A tyrosine sits on a strand of ferrous iron transport protein A, with a small loop on one side and a helix nearby. It is the only aromatic residue in the site considered here, and the binder facing it is an antibody Fv. Every structure and binding outcome below is computed, not measured.

The target sequence: MKNLREAKIGETVTVVKLRGEGAVKRRIMDMGLTKGATVYIRKVAPLGDPIEVTVRGYELSLRKADAELIDVE

The starting design: VH: QVQLLQSGAELVRPGASVTLSCKASGYTSGGAPRHWVKQTPVRGLDWIGAFPPYQDKQASNQKVKGRAILTADKSSSTAYMELRSLTSEDSAVYYCTRFRGGEFFPVWGTGTTVTVSS VL: DVLMTQTPLSLPVSLGGQASISCRSSQSFPNKPLLAELEWYLQKPGQSPKLLIYKASSRASGVPDRFSGSGSGTDFTLKISRVETEDLGVYYCFQSLRPPVTFGGGTKLEIK

A model of the two together, with the target as the first chain:
């Protein structure tokens, strides 16, 4: 199972599963990263953190730690 | 039950700035990004942008060209929008809203009317 | 920007009748992501918009089953059976697949 941090610039992926519990999972869901969402990888910073994506019609910057909790296909 | 409480009506002159607020109350994560939507009779509903409070960068509609500055204070669960260099075209009702559970905007504030007049 | 074109602009109906509102997008949407990212809102006079339909066809909590959404690709429809006075207002479609998110121009439902 690939996670969102492992996706490459220019790749389009679909959210399959969110890992994590409680407030961290809720935070990720509240940004629109829910099962079935289409995510496009726009940019990745030199150290892999943050990554910039398009999801649900808006652009979002994600920390590495959050992106690692988002399983994609 | 979540409510979004918006600041009161504003009457301002062209060229001025105004800051609108949107406070979340009730059960909420406190960190949910607030989205801002402009409404006029002619253009209907236009998305302005959002500020996810866990990152340093706002998402914006390019039509506002950096005149809408979006911020948030997570400790008070309050989002802010500053509109700069106001013109009569900025006269509108401004709503805040938020994403929840796969529904894009299930919760809307009551709106803030901004009137720009000389 | 994805342009969402609604027709008609004004829709007079009889109480108890049926209404049908069309929303057409300027770009074709993929089936799977599109169904997740098309919504319908109602704004009653003097009120904020309220969510009616998400994922093109799923009713939001508290929305009666006389509201139904359908469509795919570029063409989407909201149908209202047995129209009641509480259904009056302006209906907007909404897409969130491509930035920036955009609304349709609105359809005013009114009693003839």
């Amino acid at each position: 199972m690939k996670n969102l941090r492992e996706a490459k610039i220019g790749e389009t992926v679909t959210v399959v599963k969110l890992r994590g519990e409680g407030a961290v999972k809720r935070r990720i869901m509240d940004m629109g990263l829910t099962k079935g969402a289409t995510v496009y990888i726009r940019k990745v910073a030199p150290l892999g953190d943050p990554i910039e994506v398009t999801v649900r019609g808006y652009e979002l910057s994600l920390r590495k730690a959050d992106a690692e909790l988002i399983d994609v296909e | 039950q979540v409510q979004l409480l918006q600041s009161g009506a504003e009457l301002v002159r062209p060229g001025a700035s105004v800051t609108l607020s949107c406070k979340a109350s009730g059960y909420t994560s406190g960190g949910a990004p607030r989205h801002w939507v402009k409404q006029t009779p002619v253009r209907g509903l236009d998305w302005i942008g959002a500020f996810p409070p866990y990152q340093d960068k706002q998402a914006s509609n390019q039509k506002v060209k950096g005149r809408a500055i979006l911020t948030a204070d997570k400790s008070s669960s309050t989002a802010y929008m500053e509109l700069r260099s106001l013109t009569s075209e900025d006269s509108a009702v401004y709503y805040c809203t938020r994403f929840r559970g796969g529904e894009f905007f299930p919760v809307w504030g009551t709106g803030t009317t901004v009137t720009v007049s000389s | 920007d994805v342009l969402m074109t609604q027709t008609p602009l004004s829709l007079p109906v009889s109480l108890g009748g049926q209404a049908s509102i069309s929303c057409r997008s300027s770009q074709s949407f993929p089936n799977k992501p599109l169904l997740a990212e098309l919504e319908w809102y109602l704004q009653k006079p003097g009120q904020s918009p309220k969510l009616l339909i998400y994922k093109a066809s799923s009713r939001a909590s508290g929305v009666p089953d006389r509201f139904s959404g359908s469509g795919s690709g570029t063409d989407f429809t909201l149908k209202i059976s047995r129209v009641e006075t509480e259904d009056l207002g302006v209906y907007y479609c909404f897409q969130s697949l491509r930035p920036p998110v955009t609304f349709g121009g609105g359809t005013k439902l009114e009693i003839k």

Binder residues are marked HC for heavy chain or LC for light chain, and unmarked residues belong to the target. Numbering runs sequentially along each chain, not by an antibody scheme.

At the start, HC His35 and HC Pro52 rest against that tyrosine, Tyr58. HC Tyr54 lies against Arg27 in the helix, while HC Gln55 touches Leu60 and Ser61 and hydrogen-bonds to the Ser61 backbone. LC Pro99 meets Thr54, and LC Val101 meets Gly57. This is the first working design, and each variant is built from and compared with the working design of the moment.

The predicted effect of HC Gly102 to Ala and LC Val101 to Leu on binding is positive. In CDR-H3, the glycine has no steady contact, whereas the alanine touches Gly36 and forms a backbone-to-backbone hydrogen bond with Lys35. Alanine's more restricted backbone may help hold the loop in place. The leucine, in CDR-L3, meets Gly57 as the valine does. The pose also shifts, adding backbone hydrogen bonds from HC Gly101 to Thr34 and from LC Leu34 to Thr38. Neither edit can take sole credit, and both enter the working design.

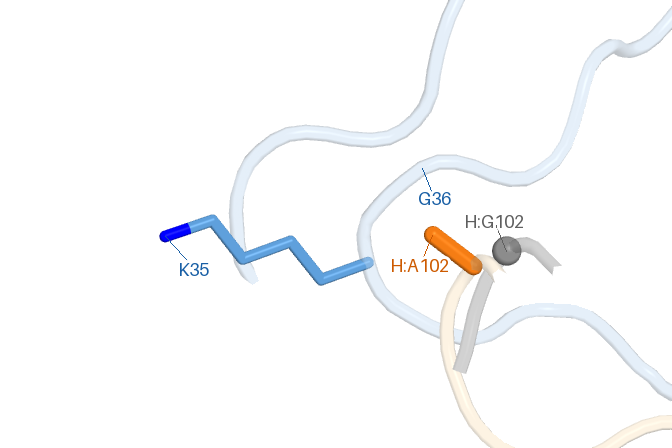
HC Gly102 to Ala near Lys35 and Gly36, with the old binder laid onto the new pose, the old side chain gray, the new one orange and target residues blue. Only one of the repeated predictions is pictured each time, with dashes for its possible hydrogen bonds; only those that persist from model to model count as bonds in the text.

If HC Pro33 to Val and LC Glu37 to Ala are made, predicted binding is comparable. The valine, in CDR-H1, takes over the proline's contact with Tyr58. The alanine, in CDR-L1, gives up the glutamate's hydrogen bond to Thr38, and HC His35 loses one to the Arg56 backbone. These losses may be cheap, or something may offset them. The working design is unchanged.

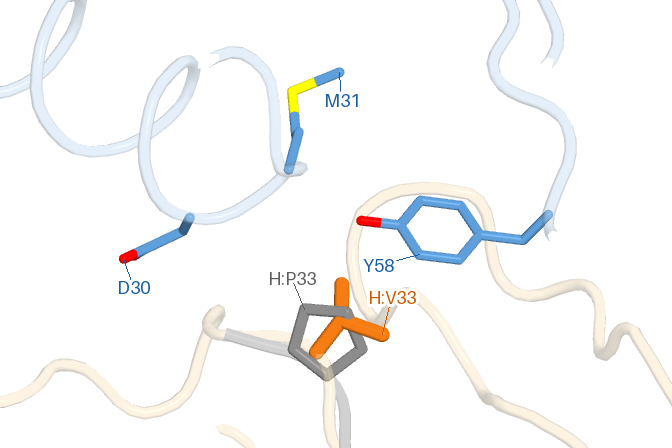
HC Pro33 to Val, with Asp30, Met31 and Tyr58.

After HC Tyr54 to Thr, the binder is predicted to bind more loosely. The tyrosine extends from CDR-H2 to both Arg27 and Met31, but threonine reaches only Met31. Next door, HC Gln55 loses its hydrogen bond to Ser61. A large ring probably covers this stretch of helix in a way a short side chain cannot, and the tyrosine stays.

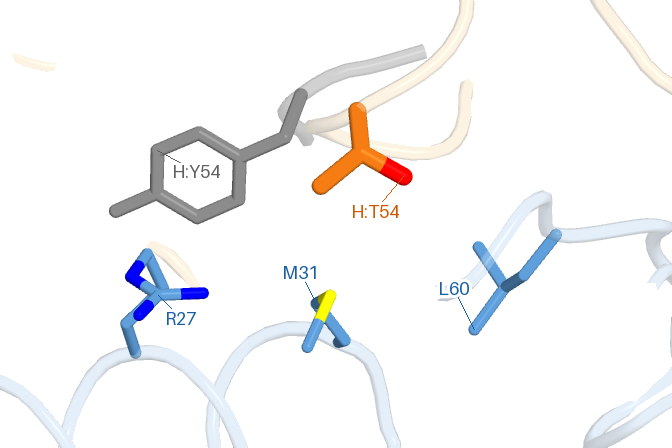
HC Tyr54 to Thr, with Arg27, Met31 and Leu60.

The computed effect of HC Pro52 to Asn is negative. Proline sits against Tyr58 and Leu60, while asparagine keeps Tyr58 but trades Leu60 for Met31. HC Tyr54 gains a hydrogen bond to Asp30, yet HC His35 comes away from Tyr58. A polar amide seems a poor match for such greasy neighbors, and the edit is dropped.

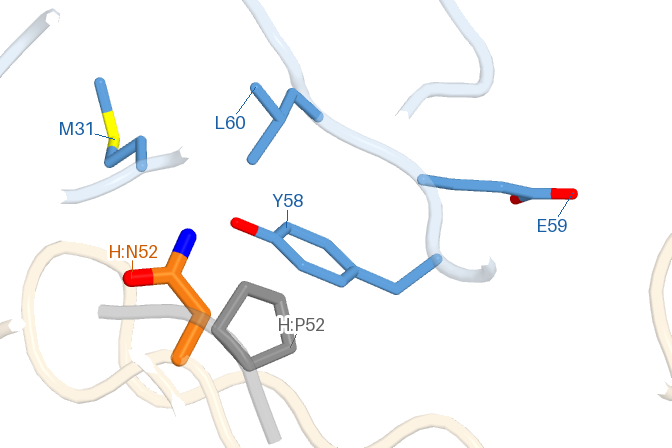
HC Pro52 to Asn, with Met31, Tyr58 and Leu60.

With HC His35 to Asn and HC Gln55 to Trp, predicted binding is much poorer. The histidine touches Tyr58 and hydrogen-bonds to the Arg56 backbone, and the shorter asparagine does neither. Tryptophan spreads over Glu59, Leu60 and Ser61 but lacks the glutamine's bond to the Ser61 backbone. The extra surface apparently cannot replace what is lost, though the blame could lie with either edit. Neither is kept.

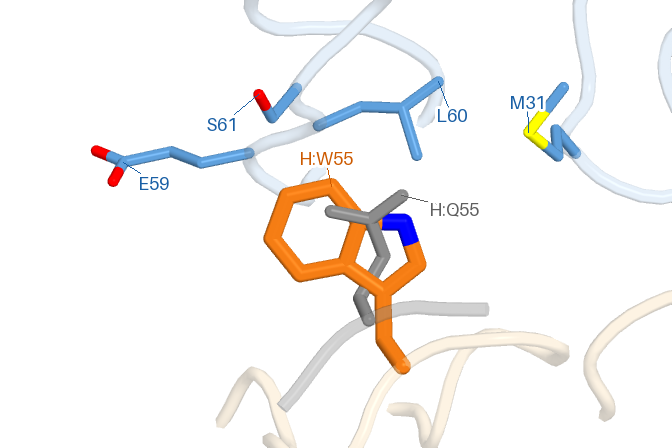
HC Gln55 to Trp, with Glu59, Leu60 and Ser61.

After HC Pro53 to Ser and HC Phe99 to Met, the binder is expected to bind far more loosely. Serine gains a hydrogen bond to the Asp30 backbone but gives up the proline's contact with Met31. Methionine keeps the phenylalanine's contact with Arg56 but misses Gly32. Both edits replace a ring with something more flexible, which may loosen CDR-H2 and CDR-H3, and both are discarded.

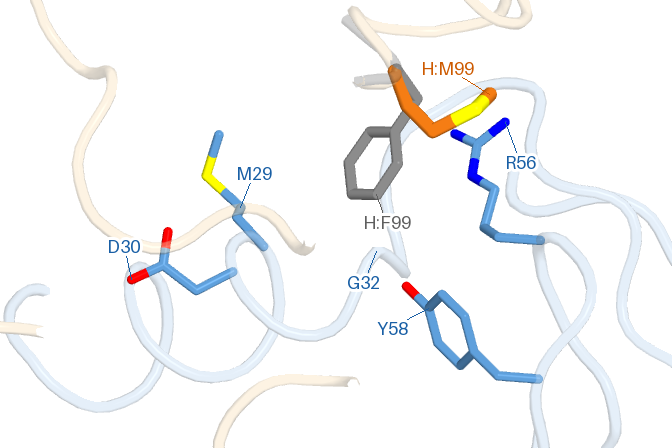
HC Phe99 to Met, with Gly32 and Arg56 among the surrounding target residues.

The predicted effect of LC Glu37 to Lys and LC Leu101 to Lys is strongly negative. Beforehand, the glutamate hydrogen-bonds to Thr38 and the leucine rests on Gly57. Afterward the complex cannot be placed reliably, so there are no new contacts to interpret. Added positive charge near Lys35 and Arg56 is one possible cause. The working design stands.

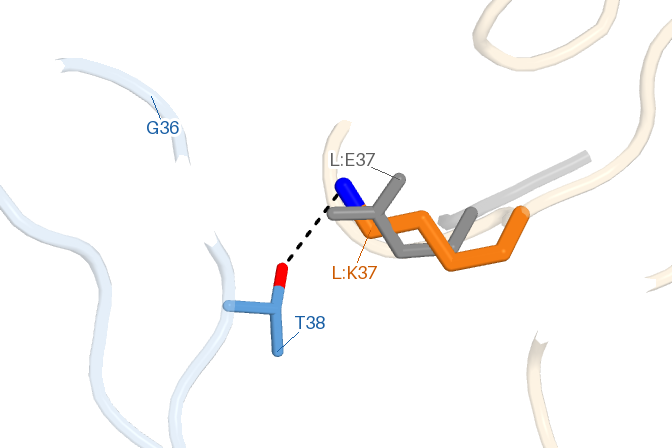
LC Glu37 to Lys, with Gly36 and Thr38.

If HC Pro52 to Val is made, predicted binding is better. Valine touches Tyr58 and Leu60 just as proline does, and the differences appear around it. HC Tyr54 reaches Asp30, HC Gln55 reaches Met31, and HC Lys57 forms a salt bridge with Glu52, although HC Pro53 leaves the helix. Unlike asparagine, valine keeps this spot nonpolar, and it may let CDR-H2 settle in a way proline does not. It joins the working design.

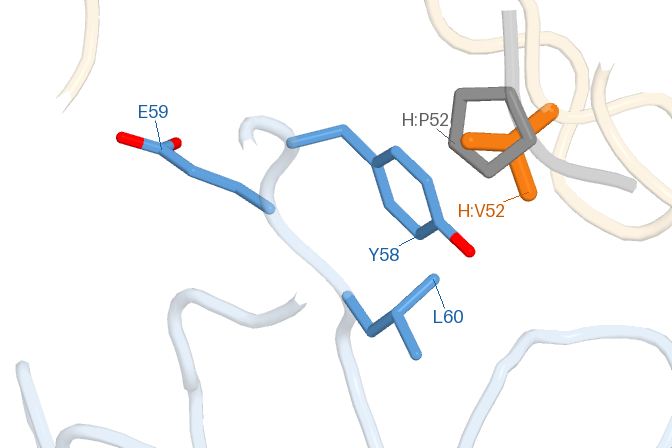
HC Pro52 to Val, with Tyr58, Glu59 and Leu60.

After LC Leu35 to Ile and LC Pro99 to Ser, the binder is predicted to bind as before. Isoleucine, similar to leucine in size and character, keeps the contacts with Thr12 and Thr38. Serine loses the proline's contact with Thr54 but stays beside Gly57 and hydrogen-bonds to its backbone. That looks like an even trade, and neither edit is adopted.

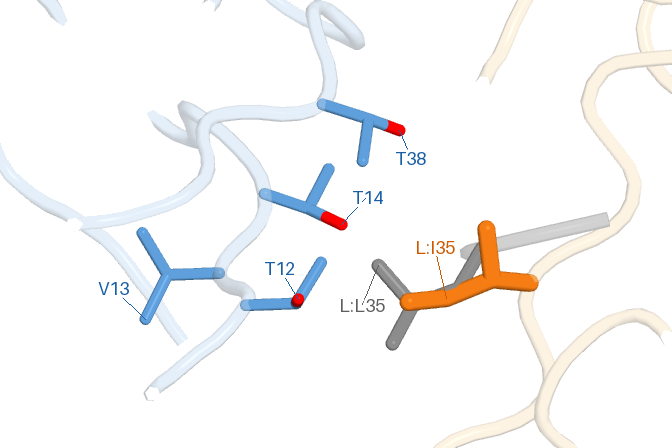
LC Leu35 to Ile, with Thr12, Thr14 and Thr38.

The modelled effect of HC Phe99 to Leu and HC Ala102 to Gly is negative. The phenylalanine lies against Gly32 and Arg56, whereas leucine finds no steady partner. HC position 102 only brushes the target with either residue, and HC Gly101 loses its backbone hydrogen bond to Arg56. As with methionine, the loss of a flat ring beside the arginine is a plausible cause, but it is again confounded by a second edit. The variant is set aside.

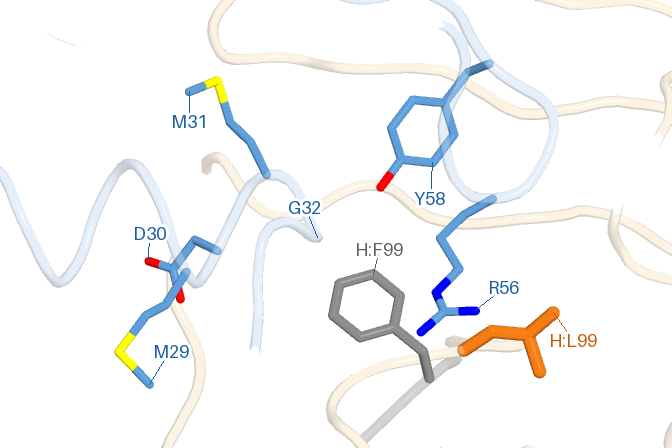
HC Phe99 to Leu, with Gly32 and Arg56 among the surrounding target residues.

If HC Val52 to Pro and LC Lys55 to Tyr are made, predicted binding is much poorer. The restored proline touches Tyr58 but not Leu60, and HC His35 loses Tyr58. In CDR-L2, the lysine hydrogen-bonds to Thr38 and the Gly36 backbone, while the tyrosine bonds instead to Arg56 and the backbones of Lys35 and Ala37. Those new bonds do not rescue the variant. Undoing the valine probably explains part of the drop, leaving the tyrosine's share unclear. Both edits are dropped.

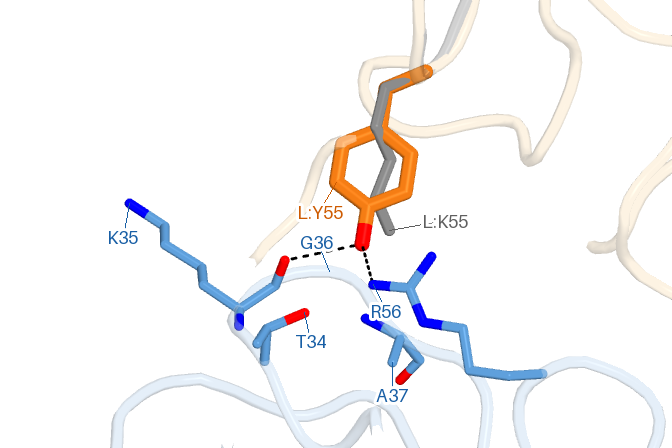
LC Lys55 to Tyr near Lys35, Gly36, Ala37 and Arg56, with the old binder laid onto the new pose.

After HC Ser29 to Ala and HC Pro33 to Met, the binder is expected to bind far more loosely. Without the serine's hydroxyl, the hydrogen bond to Asp30 disappears and the alanine only grazes it. Methionine keeps the proline's contact with Tyr58 and adds Met31, but the salt bridge from HC Lys57 to Glu52 is lost. The missing polar bonds or crowding by the long side chain could be responsible. The working design does not change.

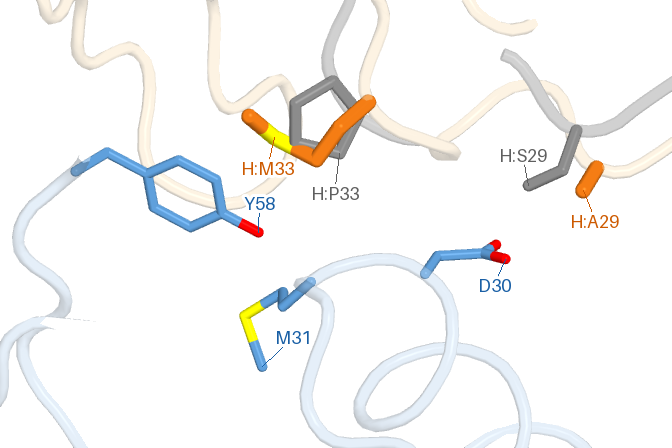
HC Pro33 to Met and HC Ser29 to Ala, with Asp30, Met31 and Tyr58.

The predicted effect of LC Leu101 to Phe is strongly negative. The ring keeps the leucine's contact with Gly57 and also reaches Arg56, but LC Leu97 comes off Thr38 and LC Pro99 comes off Thr54. The phenylalanine may be too bulky here, propping CDR-L3 away from the target. It is not kept.

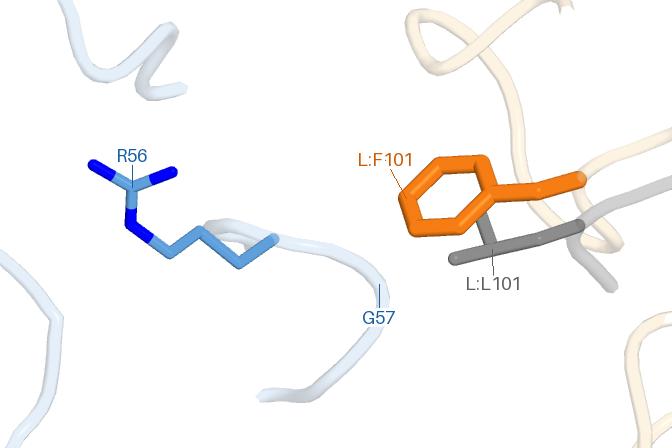
LC Leu101 to Phe, with Arg56 and Gly57.

If HC Pro33 to Val and LC Leu101 to Val are made, predicted binding is better. HC Val33 keeps Tyr58, adds Met31 and forms a backbone-to-backbone hydrogen bond with Asp30. Valine has the backbone NH that proline lacks, which may be what allows this. HC Ala32 and HC Phe99 also close on Asp30, and HC Ala102 regains its bond to Lys35, while LC Val101 only skims Gly57. The same HC edit came out level earlier, in a different background and with a different partner, so the credit stays with the pair. Both enter the working design.

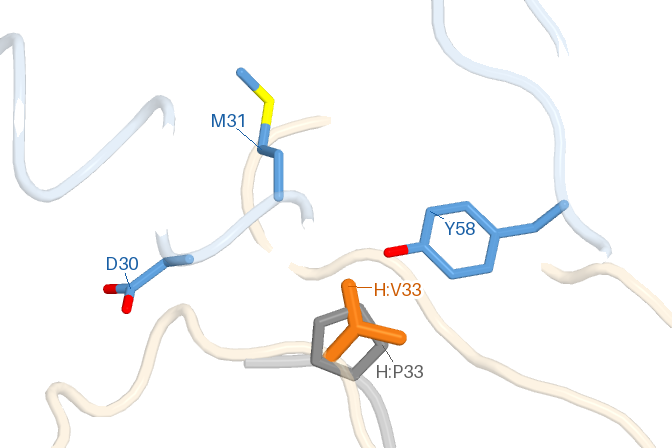
HC Pro33 to Val, with Asp30, Met31 and Tyr58.

After LC Leu34 to Glu, the binder is predicted to bind as before. The leucine touches Thr14 and Glu73. The glutamate keeps Thr14 and gains a backbone hydrogen bond to Thr38, but brings its negative charge close to Glu73. Gain and repulsion may cancel, and the leucine stays.

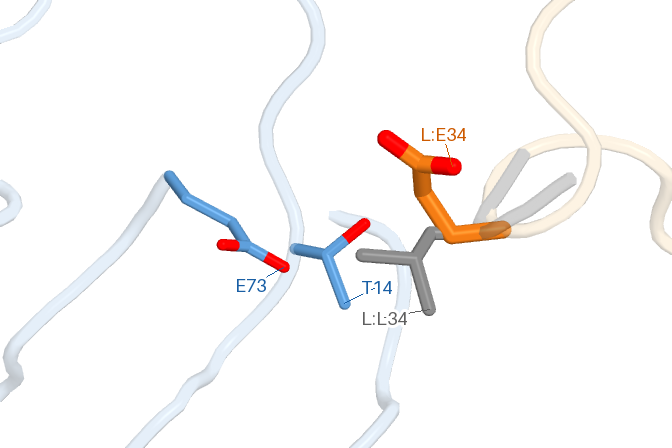
LC Leu34 to Glu, with Thr14 and Glu73.

The computed effect of HC Gly101 to Arg and LC Leu35 to Glu is neutral. Arginine makes the same hydrogen bonds to Thr34 and Arg56 as glycine, since they come from the binder's backbone. The glutamate loses the leucine's contact with Thr12, and LC Leu34 also leaves the target, suggesting that this edge contributes little. Neither edit is adopted.

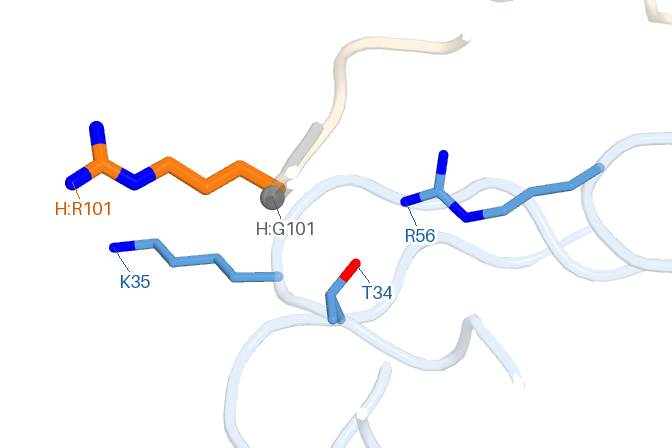
HC Gly101 to Arg, with Thr34, Lys35 and Arg56.

The best design overall carries HC Pro33 to Val, HC Pro52 to Val and HC Gly102 to Ala, with LC position 101 back at its original valine. It is predicted to bind far better than the start, and its modelled interface is a confident one.

Its sequence: VH: QVQLLQSGAELVRPGASVTLSCKASGYTSGGAVRHWVKQTPVRGLDWIGAFVPYQDKQASNQKVKGRAILTADKSSSTAYMELRSLTSEDSAVYYCTRFRGAEFFPVWGTGTTVTVSS VL: DVLMTQTPLSLPVSLGGQASISCRSSQSFPNKPLLAELEWYLQKPGQSPKLLIYKASSRASGVPDRFSGSGSGTDFTLKISRVETEDLGVYYCFQSLRPPVTFGGGTKLEIK

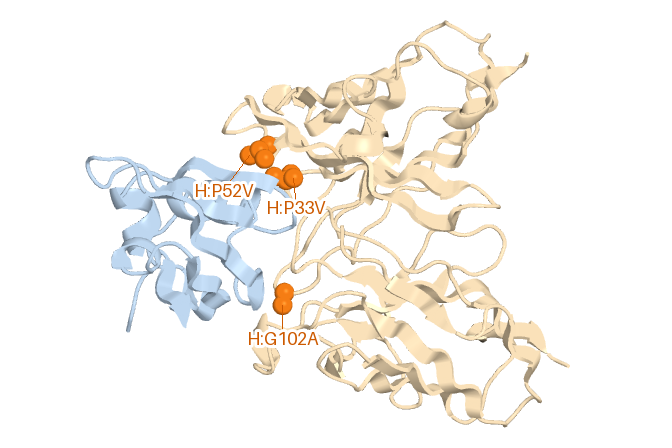
The whole final complex, with the target pale blue, the binder pale orange and side chains that differ from the start as orange spheres.

The predictions favor a binder that surrounds Tyr58, Leu60 and Met31 with compact nonpolar side chains. Valine at HC 52 has direct support, and valine at HC 33 has support as part of a pair. The helix appears to want a large ring at HC 54. Evidence from paired edits also favors keeping HC Phe99 against Gly32 and Arg56, HC His35 beside Tyr58, and the hydrogen bonds from HC Ser29 to Asp30 and HC Gln55 to Ser61. CDR-H3 holds Thr34, Lys35 and Arg56 largely through its backbone, with alanine at HC 102 in the favored designs.

On the light chain, the predictions favor a modest aliphatic residue at LC 101, facing Gly57, and leave latitude at LC 34 and LC 35. They argue against an aromatic ring at LC 101, a polar amide at HC 52, a short side chain at HC 54, and lysines at LC 37 and LC 101 together. Throughout, a new contact is worth little if the neighboring residues lose theirs to make room for it.